A minibinder against RnfG from Peptoniphilus

The target was the predicted NADH:ubiquinone oxidoreductase subunit RnfG from Peptoniphilus.

Target sequence: MKKMAALGATALLAFTLAACGNGAIYKDGTYTGEAPGYDPENPIKVEVTVADGKLSDIQILNHGESVDKIPQAQDALDTLPGAIVKKGSTDIDGVSGATKTSGGIKSAVDAALSEAK

Starting binder sequence: SVLSEEQQDIFVELIGEFRKFQRRVLQELRKKPGYSQELQEAVQEAFREELNEFLREFKEYAKIIKDPKALRKAMRKVLKRMMKKLEKKFLNQ

Co-folded model of the target and the binder:
Amino acid sequence: MKKMAALGATALLAFTLAACGNGAIYKDGTYTGEAPGYDPENPIKVEVTVADGKLSDIQILNHGESVDKIPQAQDALDTLPGAIVKKGSTDIDGVSGATKTSGGIKSAVDAALSEAK
Amino acid sequence: SVLSEEQQDIFVELIGEFRKFQRRVLQELRKKPGYSQELQEAVQEAFREELNEFLREFKEYAKIIKDPKALRKAMRKVLKRMMKKLEKKFLNQ
């Protein structure tokens, strides 16, 4: 707890210091966000990394999507993080057949990015 | 912007390596008795904290090392030390 609290404080400092660099909308750092997919009790949770004002990584941290029953949900979980990073926003097509999973990923990323403003 | 496009590509590449390592650590922990949601969250938070530090160091090194191959090499060494620290903390390696 003590060491993690100190590291957390360091991370928060990095967030504030990154805001001024290039007129970018996003402050450098990491942020989390979540939104429901198919299972509202196990929301899709993501970690978003902004480096030099640019969306640079999206990691799925947790979800309750039934990927065994809905293979397209696995496709969304596998492909949308990279596609969103490449585009720089969630304004991309979701995976056909996985509308709630796709929407949940996009909404979770948007929630994380709202903390980066 | 303090990073060139090529430097940004290196950052993304090295984060990819870090995430592969994170998956391996979580996979190993899931095999052990005592795995819990709380442990998973502690691992995720520790990795997040190291990633924030890695971002800070990457930007500092990029100011000094302009050659992309040299920057990649230097930052891979930094990342390796961070991953070893995390491996020791969670896998007792």
């Amino acid at each position: 707890m003590k060491k993690m609290a100190a590291l957390g404080a360091t991370a928060l400092l990095a967030f504030t210091l990154a805001a001024c660099g290039n007129g970018a909308i996003y402050k450098d750092g990491t942020y989390t966000g979540e939104a429901p997919g198919y299972d509202p009790e196990n929301p899709i949770k993501v970690e978003v990394t902004v480096a030099d004002g640019k969306l640079s990584d999206i990691q799925i941290l947790n979800h309750g999507e039934s990927v065994d029953k809905i293979p397209q949900a696995q496709d969304a979980l596998d492909t949308l993080p990279g596609a969103i990073v490449k585009k720089g926003s969630t304004d991309i097509d979701g995976v056909s057949g996985a509308t709630k999973t796709s929407g949940g990923i996009k909404s979770a990323v948007d929630a994380a990015l709202s903390e980066a403003k | 912007s303090v990073l060139s496009e090529e430097q940004q590509d290196i950052f993304v590449e090295l984060i990819g390596e870090f995430r592969k390592f994170q998956r391996r650590v979580l996979q190993e922990l899931r095999k052990k008795p005592g795995y819990s949601q709380e442990l998973q969250e502690a691992v995720q938070e520790a990795f997040r904290e190291e990633l924030n530090e890695f971002l800070r160091e990457f930007k500092e090194y990029a100011k000094i090392i302009k050659d992309p191959k040299a920057l990649r090499k230097a930052m891979r060494k930094v990342l390796k030390r961070m991953m070893k620290k995390l491996e020791k903390k969670f896998l007792n390696q």

All structures and binding outcomes described here were computed, and none was measured.

The first trial substituted Q to Y at position 8, in the binder's first helix. Due to this substitution, the predicted interaction was severely undermined, and the starting design remained the running best. Q8 had rested against target K54, whereas the variant could not be placed reliably on the target. A rigid aromatic ring may suit the space beside that lysine less well than a flexible, polar amide.

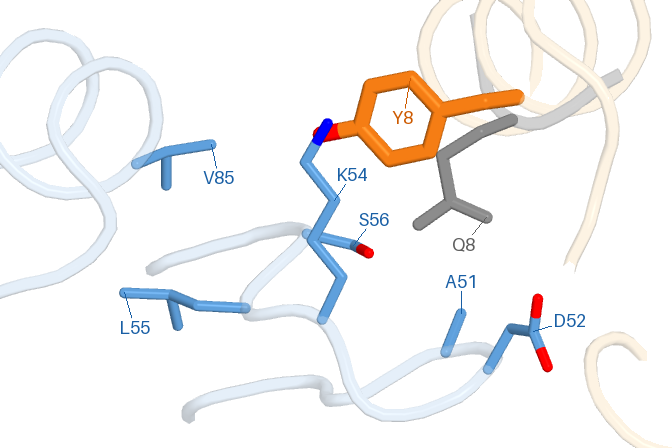
Q to Y at position 8, overlaid on the earlier pose near target D52, K54 and S56, with the old side chain gray, the new one orange and target residues blue. These views use one predicted model apiece and draw its polar contacts as dashes; the text goes by what most predictions agree on, which may be fewer bonds.

The second trial combined Q to I at position 8 with K to I at position 89. With these in place, the binder was predicted to bind far worse, and both were dropped. Binder Q8 had lain against target K54, while K89, in the third helix, had only grazed target M4. Two polar side chains became hydrophobic and no dependable complex emerged, but the blame could not be divided.

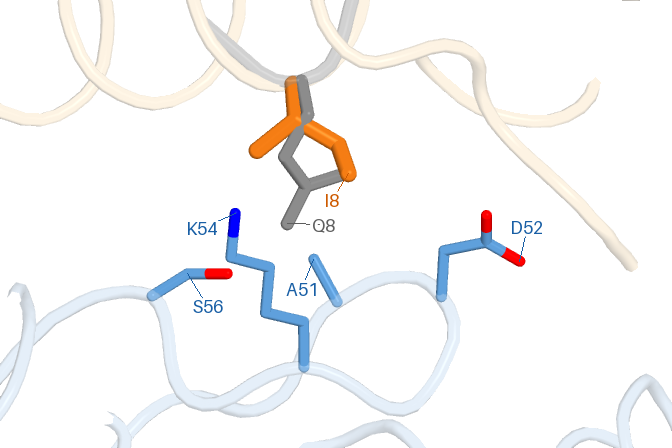
Q to I at position 8, overlaid on the earlier pose near target D52, K54 and S56.

With E to R at position 38, in the second helix, the binder was expected to bind much less tightly, and the substitution was set aside. E38 had made no lasting contact with the target, so the contacts did not explain why this charge reversal left the binding mode uncertain.

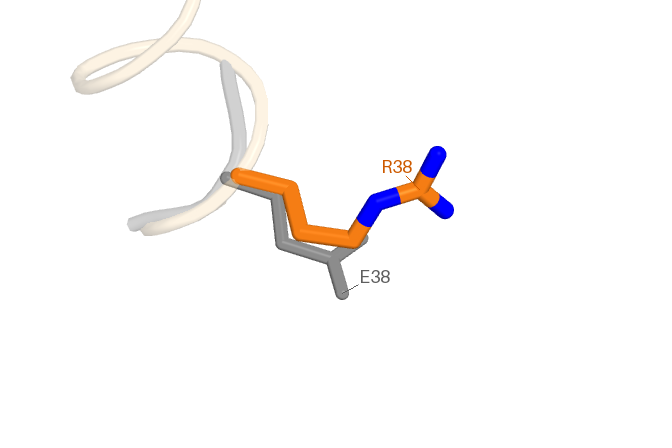
E to R at position 38, overlaid on the earlier pose, with no target residue close enough to draw.

The next trial paired Q to Y at position 8 with E to A at position 53. In this binder, the pair sharply reduced predicted binding and was not kept. Binder E53, in the second helix, had no regular partner on the target. Tyrosine alone, replacing the glutamine beside target K54, had already prevented a credible placement, and the alanine did not restore one.

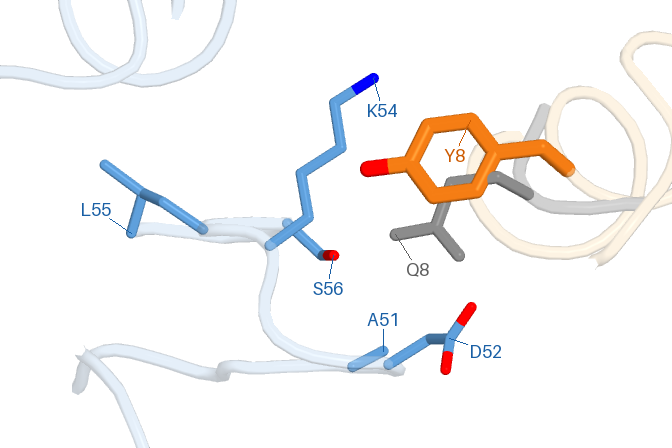
Q to Y at position 8, overlaid on the earlier pose near target A51, D52 and K54.

R to Q at position 48 appeared highly detrimental to predicted binding and was rejected. From the second helix, R48 had hydrogen-bonded to both the backbone and side chain of target T30 and lain against target E47. Glutamine is shorter and uncharged, so the absence of a well-defined complex suggested a need for arginine's reach and multiple hydrogen-bond donors.

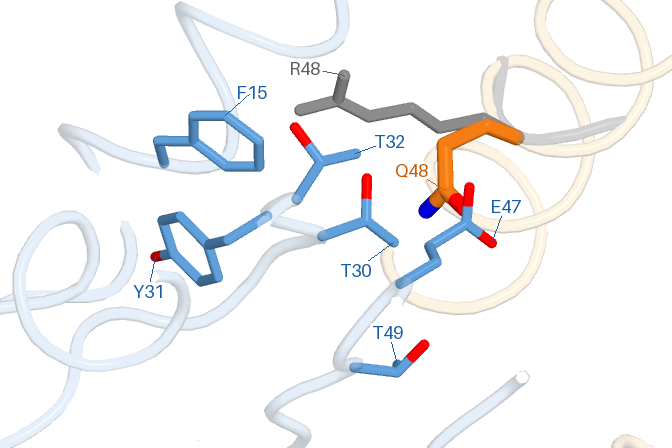
R to Q at position 48, overlaid on the earlier pose near target T30, T32 and E47.

Due to N to A at position 52, the modelled interaction was greatly weakened, and the running best stood. One helical turn from binder R48, N52 had also hydrogen-bonded to the backbone and side chain of target T30. A methyl group can form neither bond, which may be why the model found no convincing arrangement for the variant.

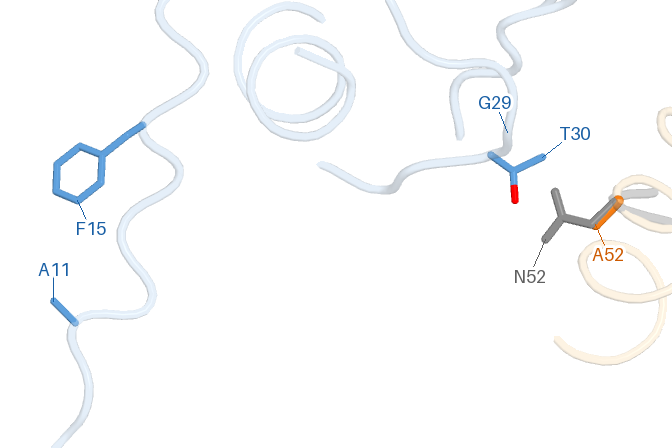
N to A at position 52, near target G29 and T30.

With L to M at position 51 in place, the binder was predicted to bind worse, and leucine was retained. L51, in the second helix, had touched target T30 and T49, but methionine reached only T30. Binder R19 gained a hydrogen bond to target T49, while binder Q8 parted from target K54. Branched leucine probably fitted against the two threonines better than the flexible, unbranched methionine.

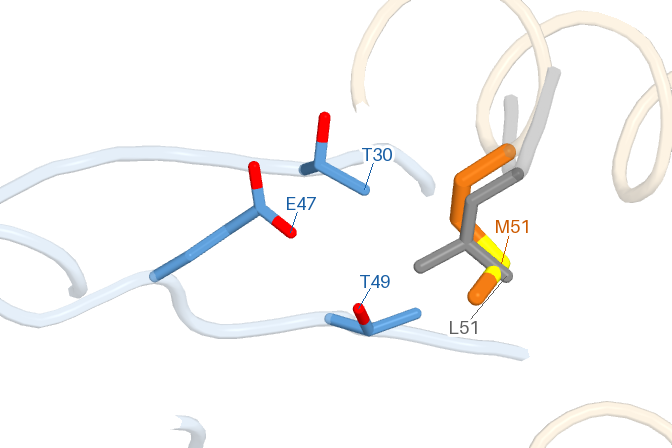
L to M at position 51, near target T30, E47 and T49.

With N to L at position 52 and L to I at position 55, the binder was expected to bind less tightly, and neither was carried forward. Binder L52 touched target F15, L17, G29 and T30 but lacked asparagine's hydrogen bonds. Binder I55 kept target A51 and exchanged D28 for L17. Binder R48 met target F15 but lost its hydrogen bonds to T30, and binder Q44 no longer rested on target L61. The added hydrophobic contact apparently did not repay the lost polar network, though the two substitutions were not separated.

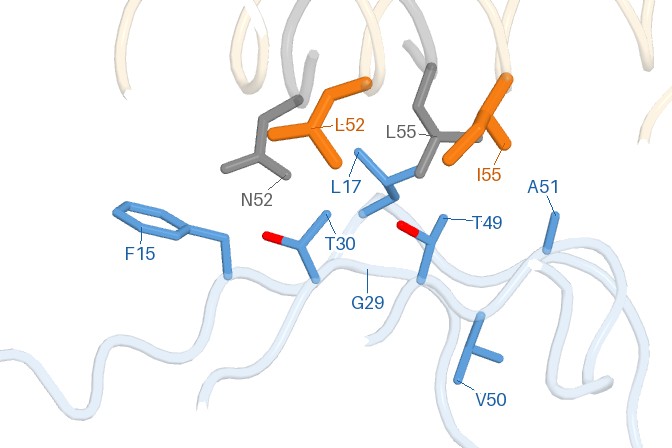
N to L at position 52 and L to I at position 55, near target F15, L17, T30 and A51.

In this binder, Q to R at position 44 cut predicted binding steeply and was discarded. Q44, in the second helix, had lain against target L61 and hydrogen-bonded to its backbone. The arginine variant had no trustworthy placement, perhaps because a longer, charged side chain was hard to accommodate against that leucine.

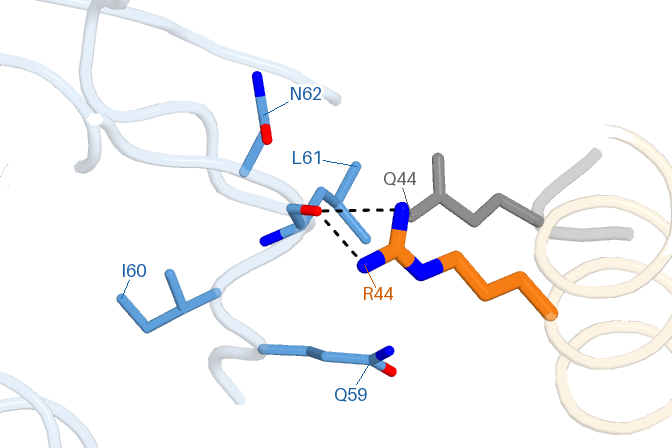
Q to R at position 44, near target Q59, L61 and N62.

N to I at position 52 appeared very damaging to predicted binding, leaving the starting design as the running best. No reliable complex was obtained. Like alanine and leucine, isoleucine could not reproduce the hydrogen bonds from binder N52 to target T30, which pointed to a need for polarity that hydrophobic bulk did not meet.

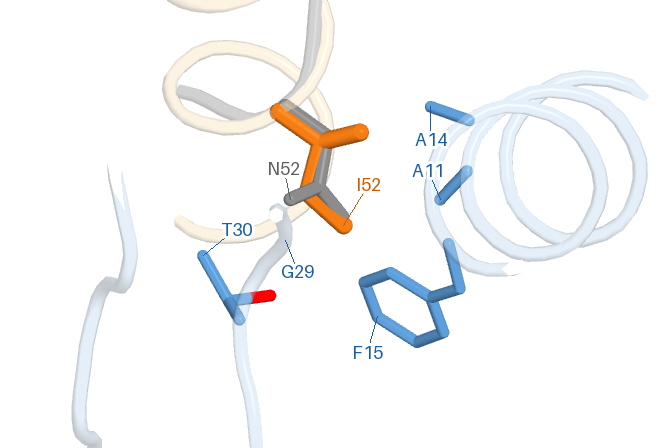
N to I at position 52, overlaid on the earlier pose near target F15, G29 and T30.

The next trial joined Q to N at position 44 with V to I at position 78. Due to the pair, the predicted interaction was reinforced, and this design became the running best. Binder N44 still rested on target L61 but gave up the backbone hydrogen bond. Position 78, in the third helix, had no persistent target contact before or after. New hydrogen bonds linked binder R23 to target Q59 and binder Q40 to target N62, and binder I15 reached target T49, although binder Q8 left target K54. The shorter amide may have let its neighbours settle closer, or isoleucine may have altered the binder's own packing; neither was tested alone.

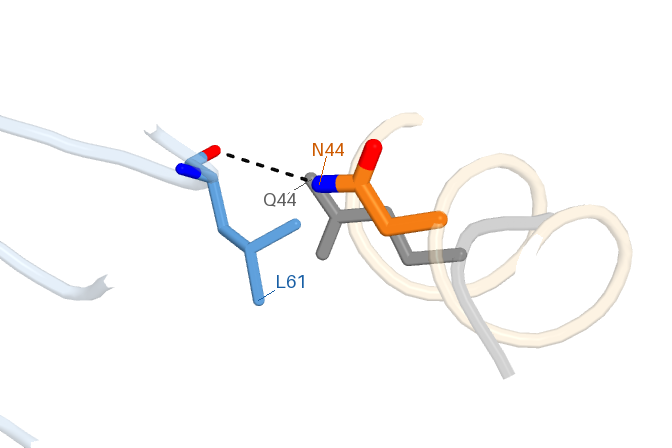
Q to N at position 44, beside target L61.

With F to I at position 11 and K to L at position 59 in place, the binder was predicted to bind far worse than the new running best, and both were dropped. From the first helix, F11 had covered target T49, A51 and S56, small residues that can accommodate a broad ring. From the second, K59 had formed a salt bridge with target D28. Losing either the ring or the charge could have accounted for the unresolved binding mode.

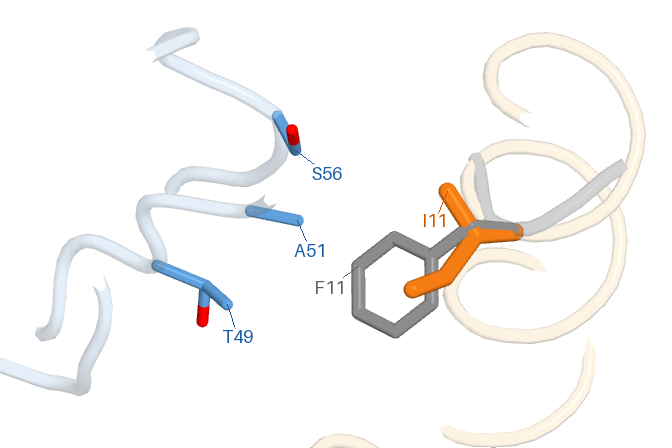
F to I at position 11, overlaid on the earlier pose near target T49, A51 and S56.

With Q to Y at position 8, now made in the running best, the binder was expected to bind much less tightly, and glutamine stayed. Here Q8 had only brushed target D52 and K54, yet tyrosine again yielded no credible complex. That suggested a problem with the incoming ring more than with the lost contact.

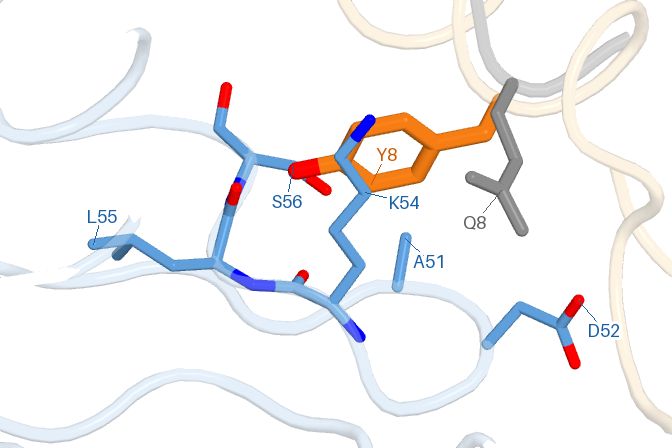
Q to Y at position 8, overlaid on the earlier pose near target D52, K54 and S56.

In this binder, Q to E at position 22 together with Q to E at position 40 greatly reduced predicted binding, and neither was kept. Q22, in the first helix, had skimmed target Q59 and L61. Q40, in the second, had hydrogen-bonded to target N62 and the backbone of L61. Glutamate lacks the amide's hydrogen-bond donor and brings negative charge toward a face bearing target E47 and D57. Either effect might explain the uncertain placement, and neither position could be singled out.

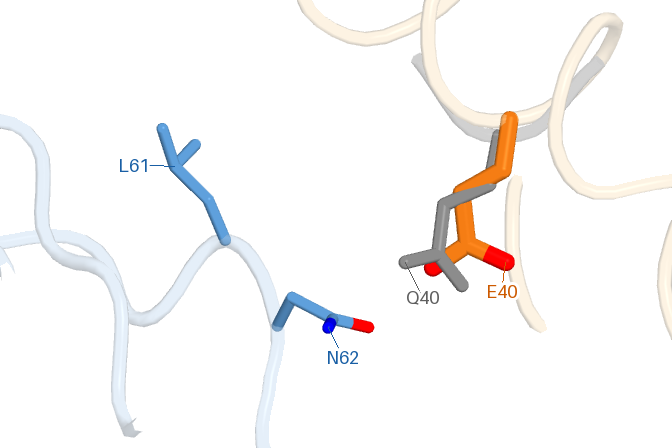
Q to E at position 40, overlaid on the earlier pose near target L61 and N62.

R to V at position 19, combined with N to F at position 44, appeared strongly detrimental to predicted binding and was rejected. From the first helix, R19 had formed salt bridges with target E47 and D57 and lain against Q59, a role that short, neutral valine cannot fill. Phenylalanine also put a large ring where binder N44 had met target L61. Either change could have cost the variant a well-defined complex.

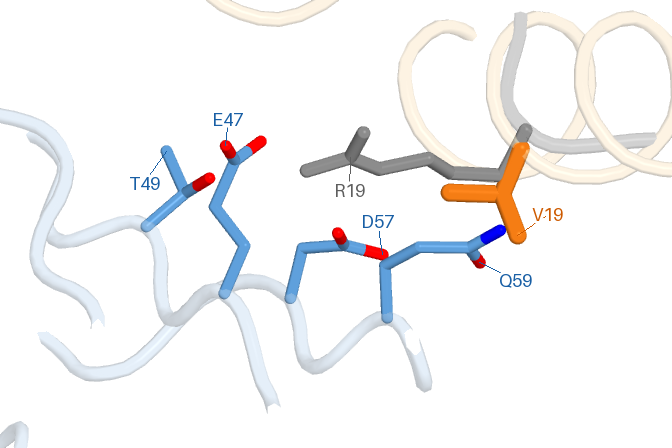
R to V at position 19, overlaid on the earlier pose near target E47, D57 and Q59.

Due to I to K at position 64, the modelled interaction was strengthened, and this design became the running best. Neither side chain at this second-helix position held a contact with the target. Binder Q8 regained target K54, while binder I15 lost target T49. These shifts did not explain the gain, which may have been indirect.

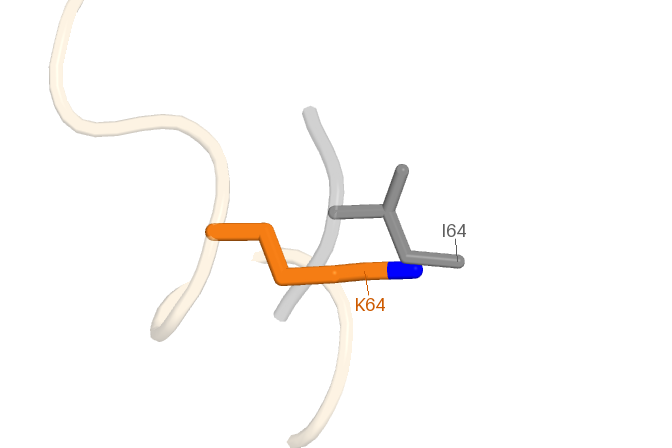
I to K at position 64, with no target residue close enough to draw.

With K to P at position 59 in place, the binder was predicted to bind far worse, and lysine was retained. Proline lost the salt bridge to target D28 and found no other partner, while binder Q8 slipped from target K54. Proline also lacks the backbone hydrogen that a helix needs, so distortion may have added to the loss of charge.

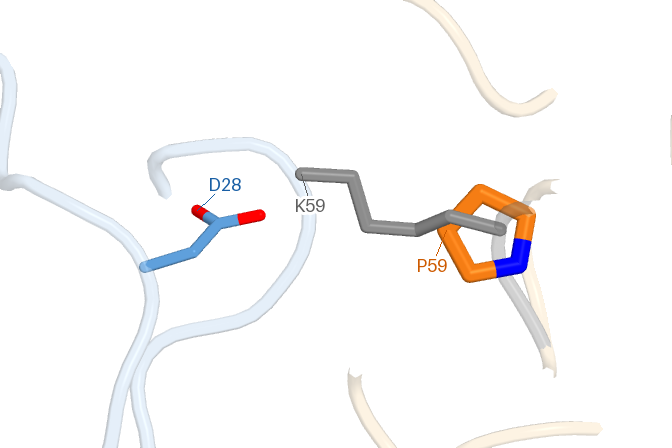
K to P at position 59, near target D28.

The best design overall carried Q to N at position 44, V to I at position 78 and I to K at position 64. It was predicted to bind far better than the starting design, and its interface was modelled with confidence.

Final binder sequence: SVLSEEQQDIFVELIGEFRKFQRRVLQELRKKPGYSQELQEAVNEAFREELNEFLREFKEYAKKIKDPKALRKAMRKILKRMMKKLEKKFLNQ

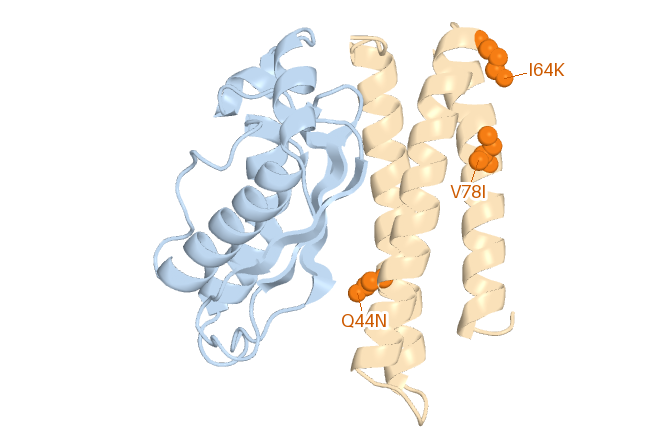
The whole final complex, with the target pale blue, the binder pale orange and side chains that differ from the start shown as orange spheres.

Against this target, the predictions favored two helices laid across its strands, with polar anchors around a modest hydrophobic patch. The clearest needs were for binder R48 and N52, both hydrogen-bonded to target T30, and for branched L51 beside them. Binder R19 paired with target E47 and D57, K59 paired with target D28, and aromatic F11 covered target T49, A51 and S56, although none of the three was tested cleanly in isolation. Near target Q59, L61 and N62, the favored design used hydrogen bonds from R23 and Q40 and a compact amide at position 44. Its first three residues held target D52 through hydrogen bonds, and V12, I15 and L55 supplied further packing.

The predictions disfavored tyrosine in place of glutamine at binder position 8, nonpolar residues at 52, glutamine at 48, methionine at 51, arginine at 44, proline at 59, and glutamates at 22 and 40 together. Positions away from the interface also mattered: the predictions favored lysine at 64 and weighed heavily against arginine at 38.